# Changes to a minibinder against a molybdopterin synthase subunit

The binder covered a patch of strands and loops, bordered by a short helix, on the molybdopterin synthase sulfur carrier subunit from Alphaproteobacteria. This surface mixed nonpolar, polar and charged side chains. All complexes here were modelled, and all outcomes were predicted from them rather than measured.

Target sequence: MKVGFYGQIERPFGGPAEISVPEVGMSVAALRRLLAGRYEAEAILERTVRAAVNDEIVLETHIVYPVDTVEFMSPVSGG

Starting binder, 91 residues: PTRDEKLRRLGRARFRAMKAGMRMATAARLDPGQQHEYYRRMMAVLDRQFARFSKLVLAAEDEEELERILRQFSDEAVDELRAEVEEVAAQ

This is the structural model for those sequences.
């Protein structure tokens, strides 16, 4: 599974990551915990960091599968 | 395609343009203050172009026209974002 990072949280990861995900999937919340631990990057756990799956913003309970593309991004506020 | 499908496709194009804009900021090595200002400008560009192109995609009569409009959105948004990042980086 491909994982991208955008904005202020990109720096700790050093670029896109490839993560092994069970065929039954895992929640976005579980993926954040895995990434935070593996990369020592607690910022990914902050609720202001948004998750998108296949170009759509999703909830923490959304299940991701090996074929999905997941992106995490720092908040982009204002108008 | 339905009205909702047209708008959803435009929403995905907007999201891709936003990702490209964030990559531009990283490539330009903006400092935190420049990045904050650029992100503000980026969101304004995307909001204005999304509102404009929403009308165009809803008026599209077939798939070929819809694809052409979506490509135009992506191209115009990216061009504007590149101009904004260059302006902010020059400050």
């Amino acid at each position: 599974m491909k994982v991208g990072f955008y904005g202020q949280i990109e720096r700790p990861f050093g670029g896109p990551a490839e993560i092994s995900v069970p065929e039954v999937g895992m929640s976005v919340a579980a993926l954040r915990r895995l990434l935070a631990g593996r990369y020592e990057a607690e910022a990914i756990l902050e609720r202001t960091v948004r998750a998108a799956v296949n170009d759509e913003i999703v909830l923490e309970t959304h299940i991701v599968y090996p074929v999905d593309t997941v992106e995490f991004m720092s908040p982009v506020s204002g108008g | 395609p339905t009205r909702d499908e047209k708008l959803r496709r435009l929403g995905r194009a907007r999201f891709r343009a936003m990702k490209a804009g964030m990559r531009m900021a990283t490539a330009a090595r903006l400092d935190p203050g420049q990045q904050h200002e650029y992100y503000r400008r980026m969101m304004a560009v995307l909001d204005r172009q999304f509102a404009r192109f929403s009308k165009l995609v809803l008026a599209a009569e077939d798939e070929e026209e819809l694809e052409r409009i979506l490509r135009q959105f992506s191209d115009e948004a990216v061009d504007e974002l590149r101009a904004e990042v260059e302006e902010v980086a020059a400050q």

The binder's first helix lay across the target from Asp55 and Glu56, past Met73, to Tyr6 and Glu10, while its second helix reached target Gly7 and Val76. Each mutant was built on the baseline, the best design up to that point, and every change was made in the binder.

## 1. Arg12→Tyr

Binder Arg12, on the first helix, rested against target Asp55 and formed a salt bridge with Glu56. The predicted interaction of the Arg12→Tyr mutant lost strength against the baseline, and the change was dropped. No reliable binding position emerged, probably because neutral tyrosine could not replace a positive charge beside this acidic loop.

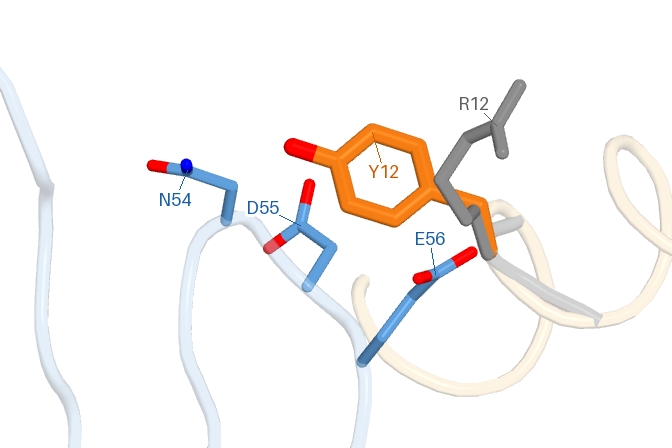
Arg12→Tyr laid onto the earlier pose near target Asn54, Asp55 and Glu56, with the old side chain gray, the new one orange and target residues blue. In every panel, a dashed line is a polar contact in that particular model; the description keeps to bonds found in a majority of the models.

## 2. Pro32→Asp + Glu64→Ala

Neither binder Pro32, on the second helix, nor Glu64, on the third, touched the target consistently. Per the model, Pro32→Asp + Glu64→Ala probably enhanced recognition, and both changes entered the baseline. Asp32 only grazed target Gln8 and Ala64 made no lasting contact, so the contacts did not explain the gain.

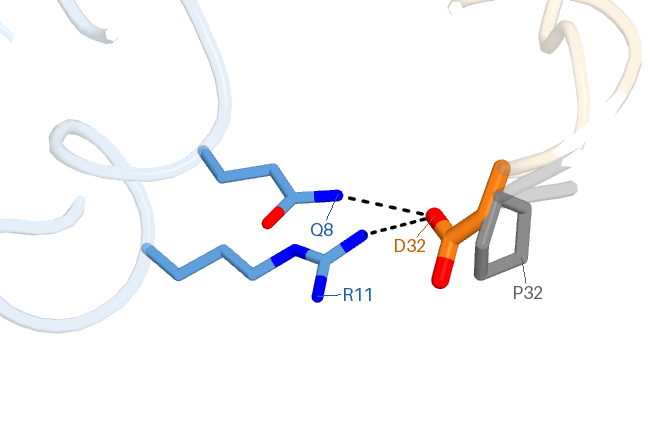
Pro32→Asp beside target Gln8 and Arg11.

## 3. Arg23→Lys + Tyr38→Phe

Binder Arg23, on the first helix, hydrogen-bonded to the backbone of target Phe5, lay against Tyr6 and paired with Glu10. Binder Tyr38, on the second, had no steady partner. In terms of predicted binding, the mutant was a step backward and was set aside. Lys23 kept only the Tyr6 contact, suggesting that lysine lacked arginine's reach and spread of hydrogen-bond donors, although the changes were not separated.

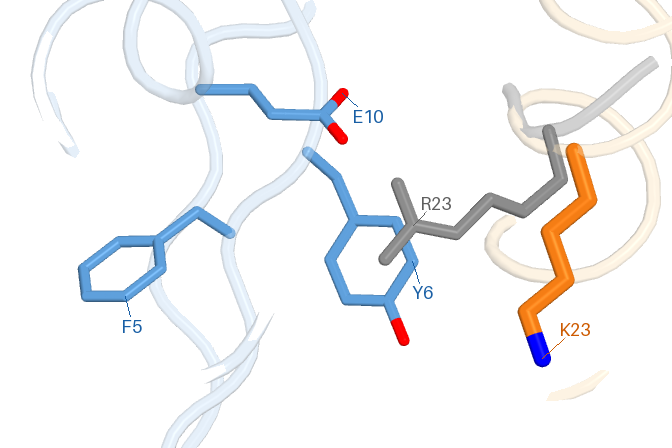
Arg23→Lys with target Phe5, Tyr6 and Glu10.

## 4. Arg8→Asn + Arg23→Asp

On the first helix, binder Arg8 formed a salt bridge with target Glu56, while Arg23 held target Phe5, Tyr6 and Glu10. Had these changes gone ahead, the baseline would have been by far the better predicted binder, so it stayed. The mutant could not be placed with confidence. It gave up positive charge at both ends of the interface, and Asp23 may have repelled target Glu10.

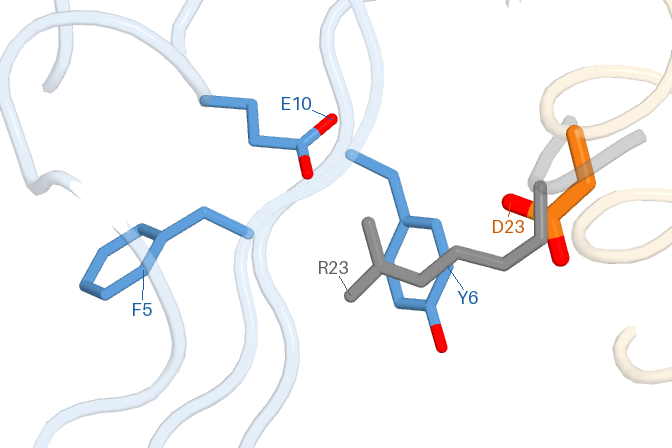
Arg23→Asp with target Phe5, Tyr6 and Glu10.

## 5. Phe15→Tyr + Gln35→Met

Binder Phe15, midway along the first helix, sat on target Ala52, Asp55, Ile57 and Met73. Binder Gln35, on the second, brushed target Gln8. This form of the binder was predicted to grip more tightly and became the baseline.

Tyr15 kept the ring's packing and added a hydrogen bond to target Glu71, while Met35 settled against target Pro75. Binder Tyr39 gained a hydrogen bond to target Arg50, and binder Met18 reached target Ile57. Together these additions apparently outweighed the loss of binder Arg23's polar contacts.

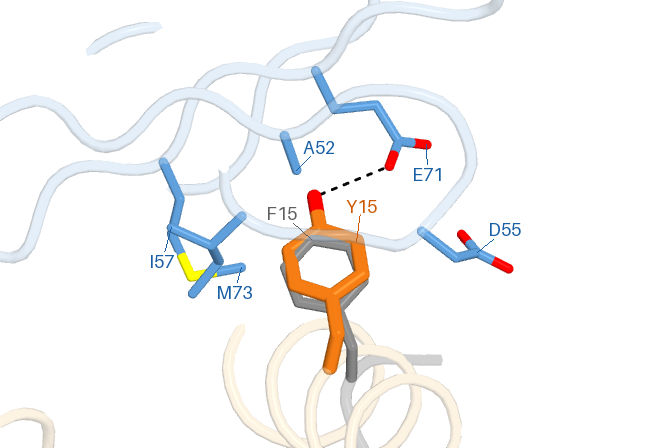
Phe15→Tyr among target Ala52, Asp55, Ile57, Glu71 and Met73.

## 6. Tyr15→Phe

This change removed the hydroxyl linking binder Tyr15 to target Glu71, leaving binder Met35 in place. The computed effect on affinity was strongly detrimental, and tyrosine stayed. Phe15 touched the same residues without the hydrogen bond, and the bonds from binder Asp32 to target Gln8 and binder Tyr39 to target Arg50 also vanished. The hydroxyl probably helped seat the whole binder.

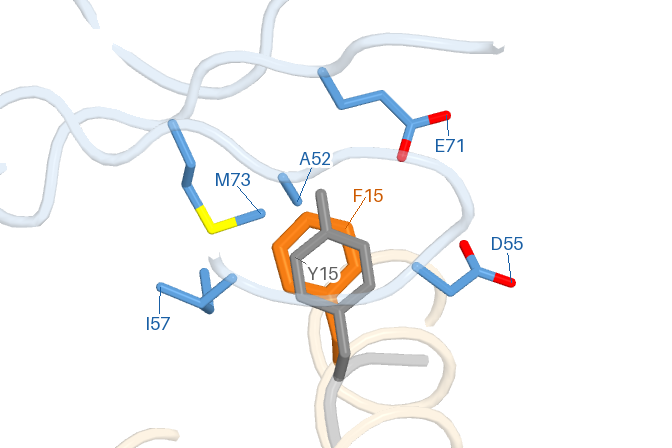
Tyr15→Phe among target Ala52, Asp55, Ile57, Glu71 and Met73.

## 7. Tyr15→Arg + Tyr39→Trp

Binder Tyr15 bonded to target Glu71, and Tyr39, on the second helix, bonded to target Arg50 while covering Met73 and Pro75. The mutant's modelled interaction lost a great deal of strength, and neither change was kept. No convincing complex formed. Arginine was probably a poor substitute for a ring over nonpolar residues, and tryptophan brought extra bulk without a hydroxyl.

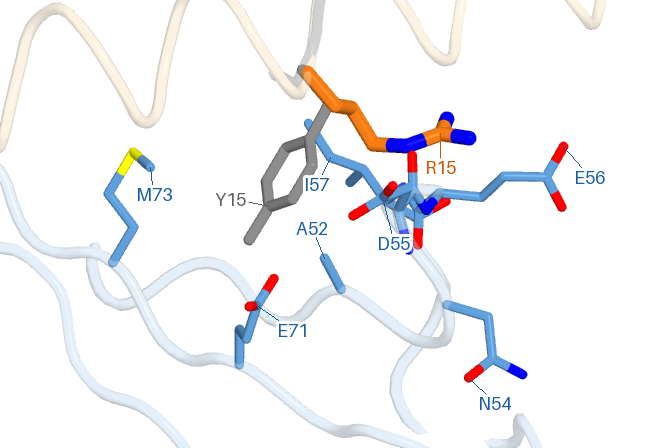
Tyr15→Arg laid onto the earlier pose near target Ala52, Asp55, Ile57, Glu71 and Met73.

## 8. Asp32→Pro + Tyr39→Asp

Binder Asp32 hydrogen-bonded to target Gln8, and binder Tyr39 engaged target Arg50, Met73 and Pro75. Per the model, the pair of changes probably impaired recognition severely, so the baseline stood. The binder's position was left uncertain. Proline could not supply Asp32's side-chain bond, and a short, charged Asp39 seemed ill suited to covering methionine and proline.

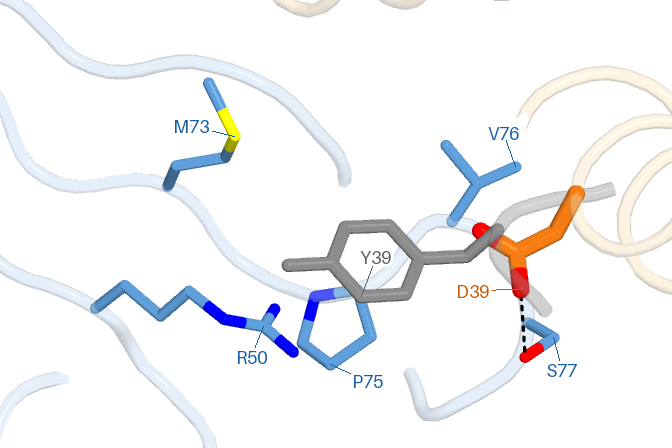
Tyr39→Asp near target Arg50, Met73, Pro75 and Val76.

## 9. Arg8→Tyr + Asp32→Asn

Binder Arg8 paired with target Glu56, and binder Asp32 bonded to target Gln8. In terms of predicted binding, this mutant was a large step backward and was discarded. It had no dependable docking position. Losing the salt bridge was a plausible cause, but the neutral amide at position 32 may also have contributed.

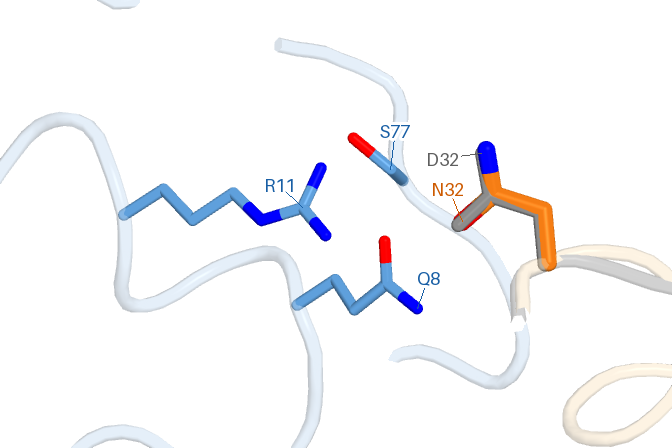
Asp32→Asn laid onto the earlier pose near target Gln8, Arg11 and Ser77.

## 10. Arg12→Tyr + Lys19→Tyr

Binder Arg12 paired with target Glu56. Lys19, two turns along the same helix, bridged target Asp55 and Glu71 and leaned on Tyr6. Had both changes been adopted, the result was expected to bind far worse than the baseline, which was retained. No trustworthy arrangement appeared, likely because two neutral rings left the target's acidic cluster short of positive partners.

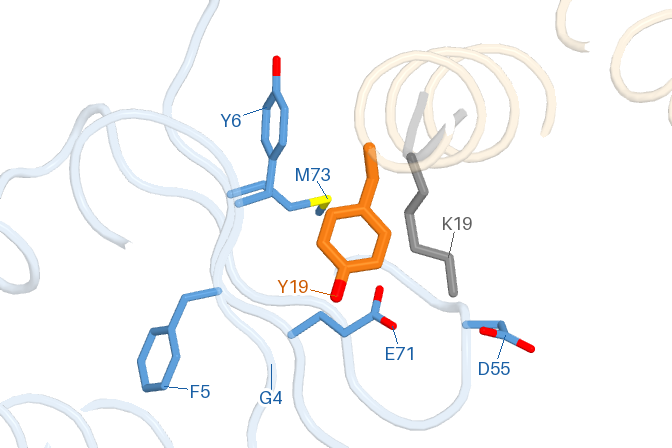
Lys19→Tyr near target Tyr6, Asp55, Glu71 and Met73.

## 11. Met22→Leu

Binder Met22, on the first helix, nestled against target Tyr6 and Met73. The Met22→Leu form was predicted to grip far less tightly and was rejected. Leucine touched both residues, yet binder Met18, Asp32 and Tyr39 lost their respective contacts with target Ile57, Gln8 and Arg50. The branched side chain may have shifted the binder where flexible methionine had let it settle.

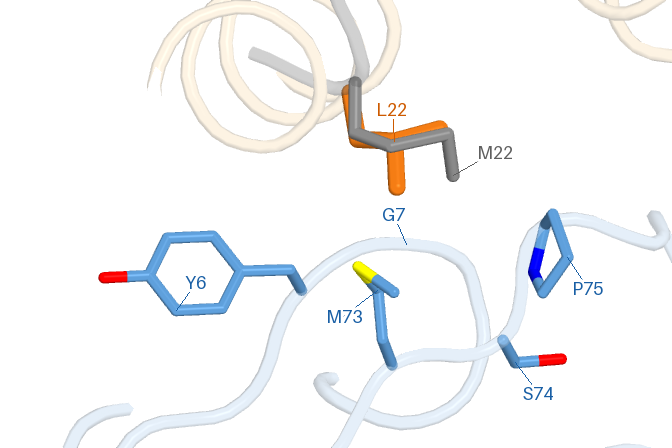
Met22→Leu near target Tyr6, Gly7, Met73 and Pro75.

## 12. Met18→Trp + Lys19→Trp

Binder Met18, on the first helix, covered target Ile57 and Met73, while neighbouring Lys19 paired with target Asp55 and Glu71. The predicted effect on affinity was severely detrimental, and the baseline was unchanged. The model found no secure fit. Two bulky indoles probably crowded the centre of the interface, besides removing lysine's charge.

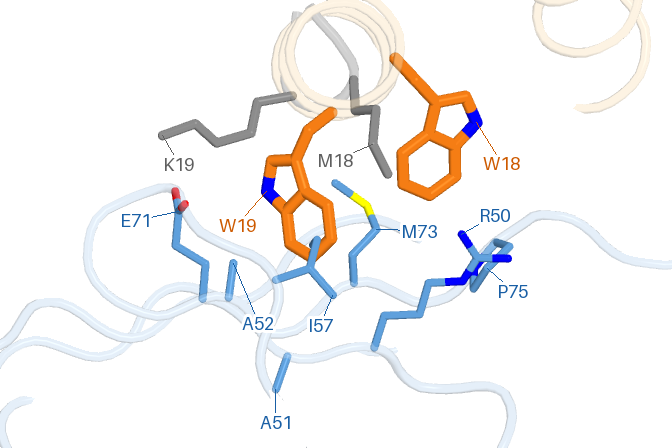
Met18→Trp + Lys19→Trp near target Arg50, Ile57, Glu71 and Met73.

## 13. Ala20→Val

Binder Ala20, on the first helix, had no regular contact with the target. The computed interaction of the Ala20→Val mutant gained strength, and it became the baseline. Val20 also stayed off the target, though binder Met35 now reached target Gln8. Altered packing within the binder was a possible cause, but the contacts offered no direct explanation.

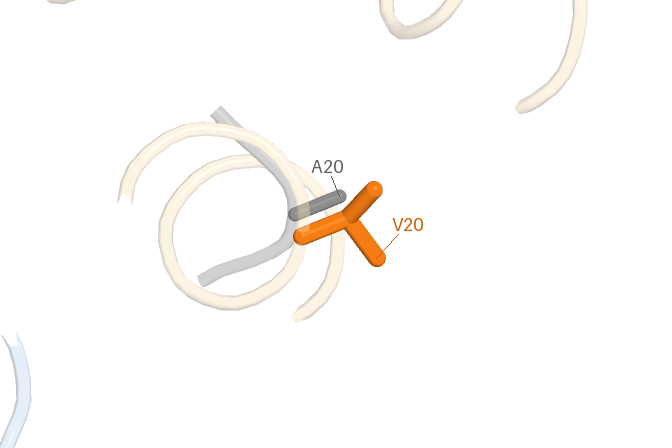
Ala20→Val, with no target residue close enough to draw.

## 14. Lys19→Ile + Asp31→Asn

Binder Lys19 held target Tyr6, Asp55 and Glu71, while Asp31, in a binder loop, skimmed target Gln8. Per the model, these changes probably weakened recognition greatly, and they were dropped. No well-defined complex resulted. As with tyrosine and tryptophan at position 19, lost salt bridges were the likely cause, though each replacement came with a second change.

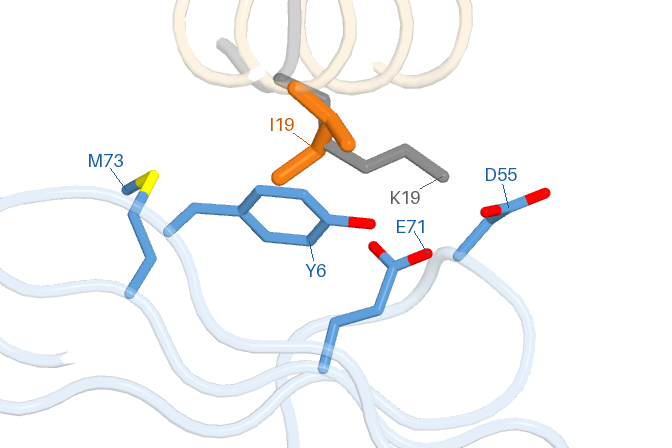
Lys19→Ile near target Tyr6, Asp55, Glu71 and Met73.

## 15. Arg9→Ala

Binder Arg9 lay on the first helix without a steady target partner. In terms of predicted binding, Arg9→Ala was neither a clear gain nor a loss, and it was not carried forward. Alanine made no lasting contact either, suggesting that positive charge mattered mainly where it met a target carboxylate.

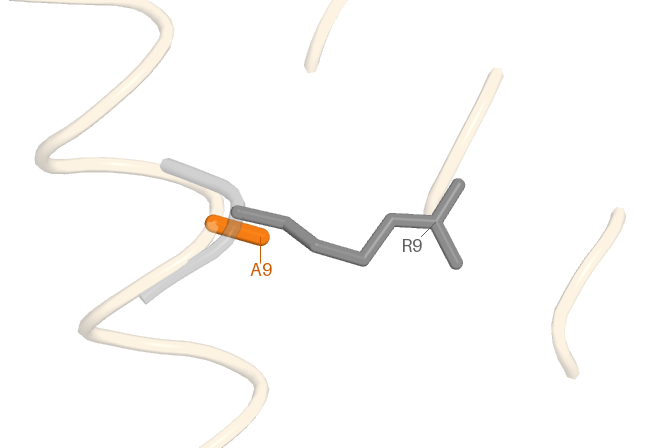
Arg9→Ala, with no target residue within drawing range.

## 16. Tyr38→Phe + Ile69→Val

Binder Tyr38 and Ile69, on the second and third helices, had no persistent target contacts. Had these changes gone ahead, the baseline would have been roughly matched in predicted binding, so it remained. Neither new residue engaged the target. This result pointed to Arg23→Lys as the likelier cause of the loss in mutant 3.

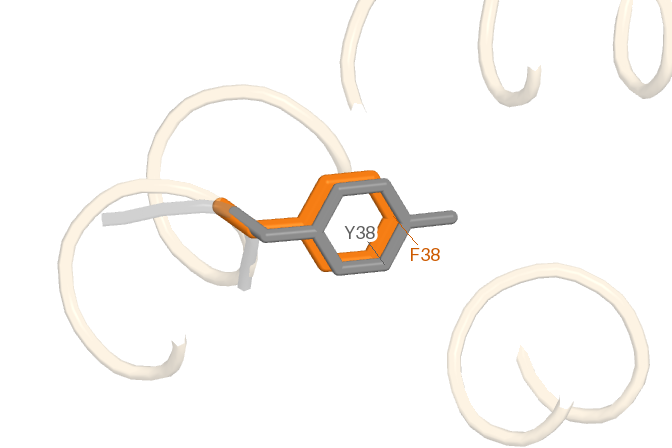
Tyr38→Phe, with no target residue near enough to show.

## 17. Ala44→Arg + Gln49→Glu

Binder Ala44 and Gln49, both on the second helix, sat outside the interface. The Ala44→Arg + Gln49→Glu form was expected to grip about as tightly as the baseline and was not adopted. Neither new charge found a target partner, which probably explained the tolerance.

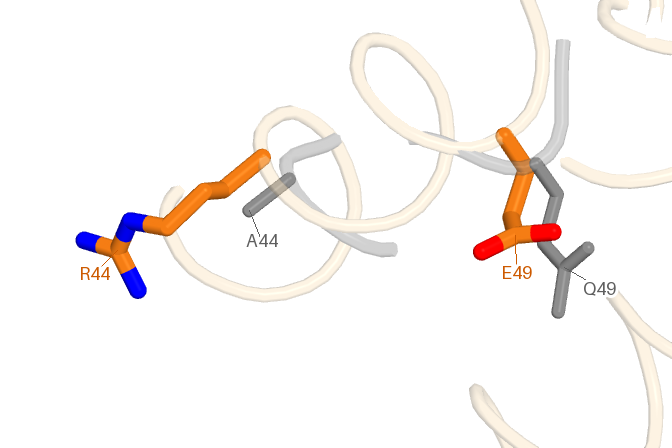
Ala44→Arg + Gln49→Glu, with no target residue close enough to draw.

## 18. Asp32→Pro + Met35→Asp

Binder Asp32 by now held target Gln8 through a hydrogen bond and Arg11 through a salt bridge. Binder Met35 lay against target Gln8 and Pro75. The mutant's predicted interaction lost strength, and the baseline was kept.

Pro32 had no steady partner, while Asp35 touched target Val76 and hydrogen-bonded to Ser77 and the Gly78 backbone. Binder Tyr39 lost target Arg50 and Met73, and binder Met18 lost target Ile57. New bonds to the target's tail apparently could not repay these losses.

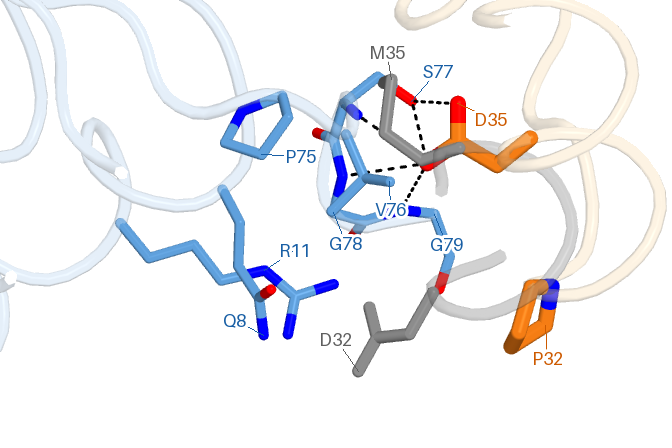
Asp32→Pro + Met35→Asp near target Gln8, Arg11 and Pro75 through Gly79.

## The final design and what the target wants

The best design was mutant 13, carrying Phe15→Tyr + Ala20→Val + Pro32→Asp + Gln35→Met + Glu64→Ala. It was predicted to bind far better than the start, with a confidently modelled interface.

Final binder: PTRDEKLRRLGRARYRAMKVGMRMATAARLDDGQMHEYYRRMMAVLDRQFARFSKLVLAAEDEAELERILRQFSDEAVDELRAEVEEVAAQ

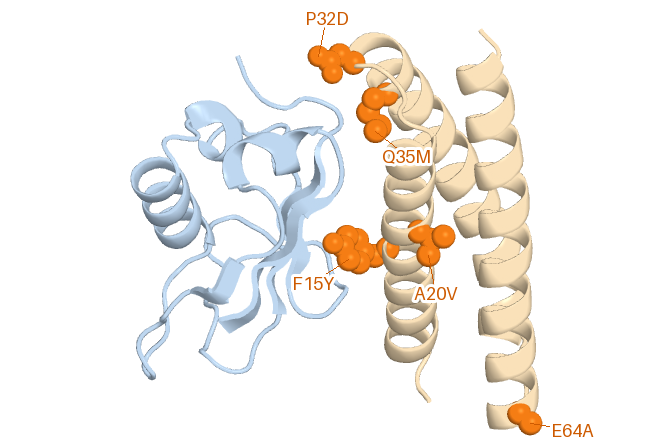
The final complex, with the target pale blue, the binder pale orange and side chains that differ from the start as orange spheres.

The predictions favored a line of positive side chains on the binder's first helix: Arg8 and Arg12 for target Glu56, Arg16 for target Asp55, Lys19 for target Asp55 and Glu71, and probably arginine over lysine at 23 for target Glu10. At the centre they favored binder Tyr15, with its hydroxyl on target Glu71, and flexible methionines at 18 and 22 around target Met73.

On the second helix, the preferred set was Asp32 facing target Gln8 and Arg11, Met35 against target Pro75, and Tyr39 spanning target Arg50, Met73 and Pro75, though none was tested alone. Binder Val20 helped without a steady target contact.

The predictions argued against removing paired charges, adding bulky rings at the centre, or putting aspartate where the binder covered nonpolar surface. Even the conservative Tyr15→Phe and Met22→Leu carried large predicted costs.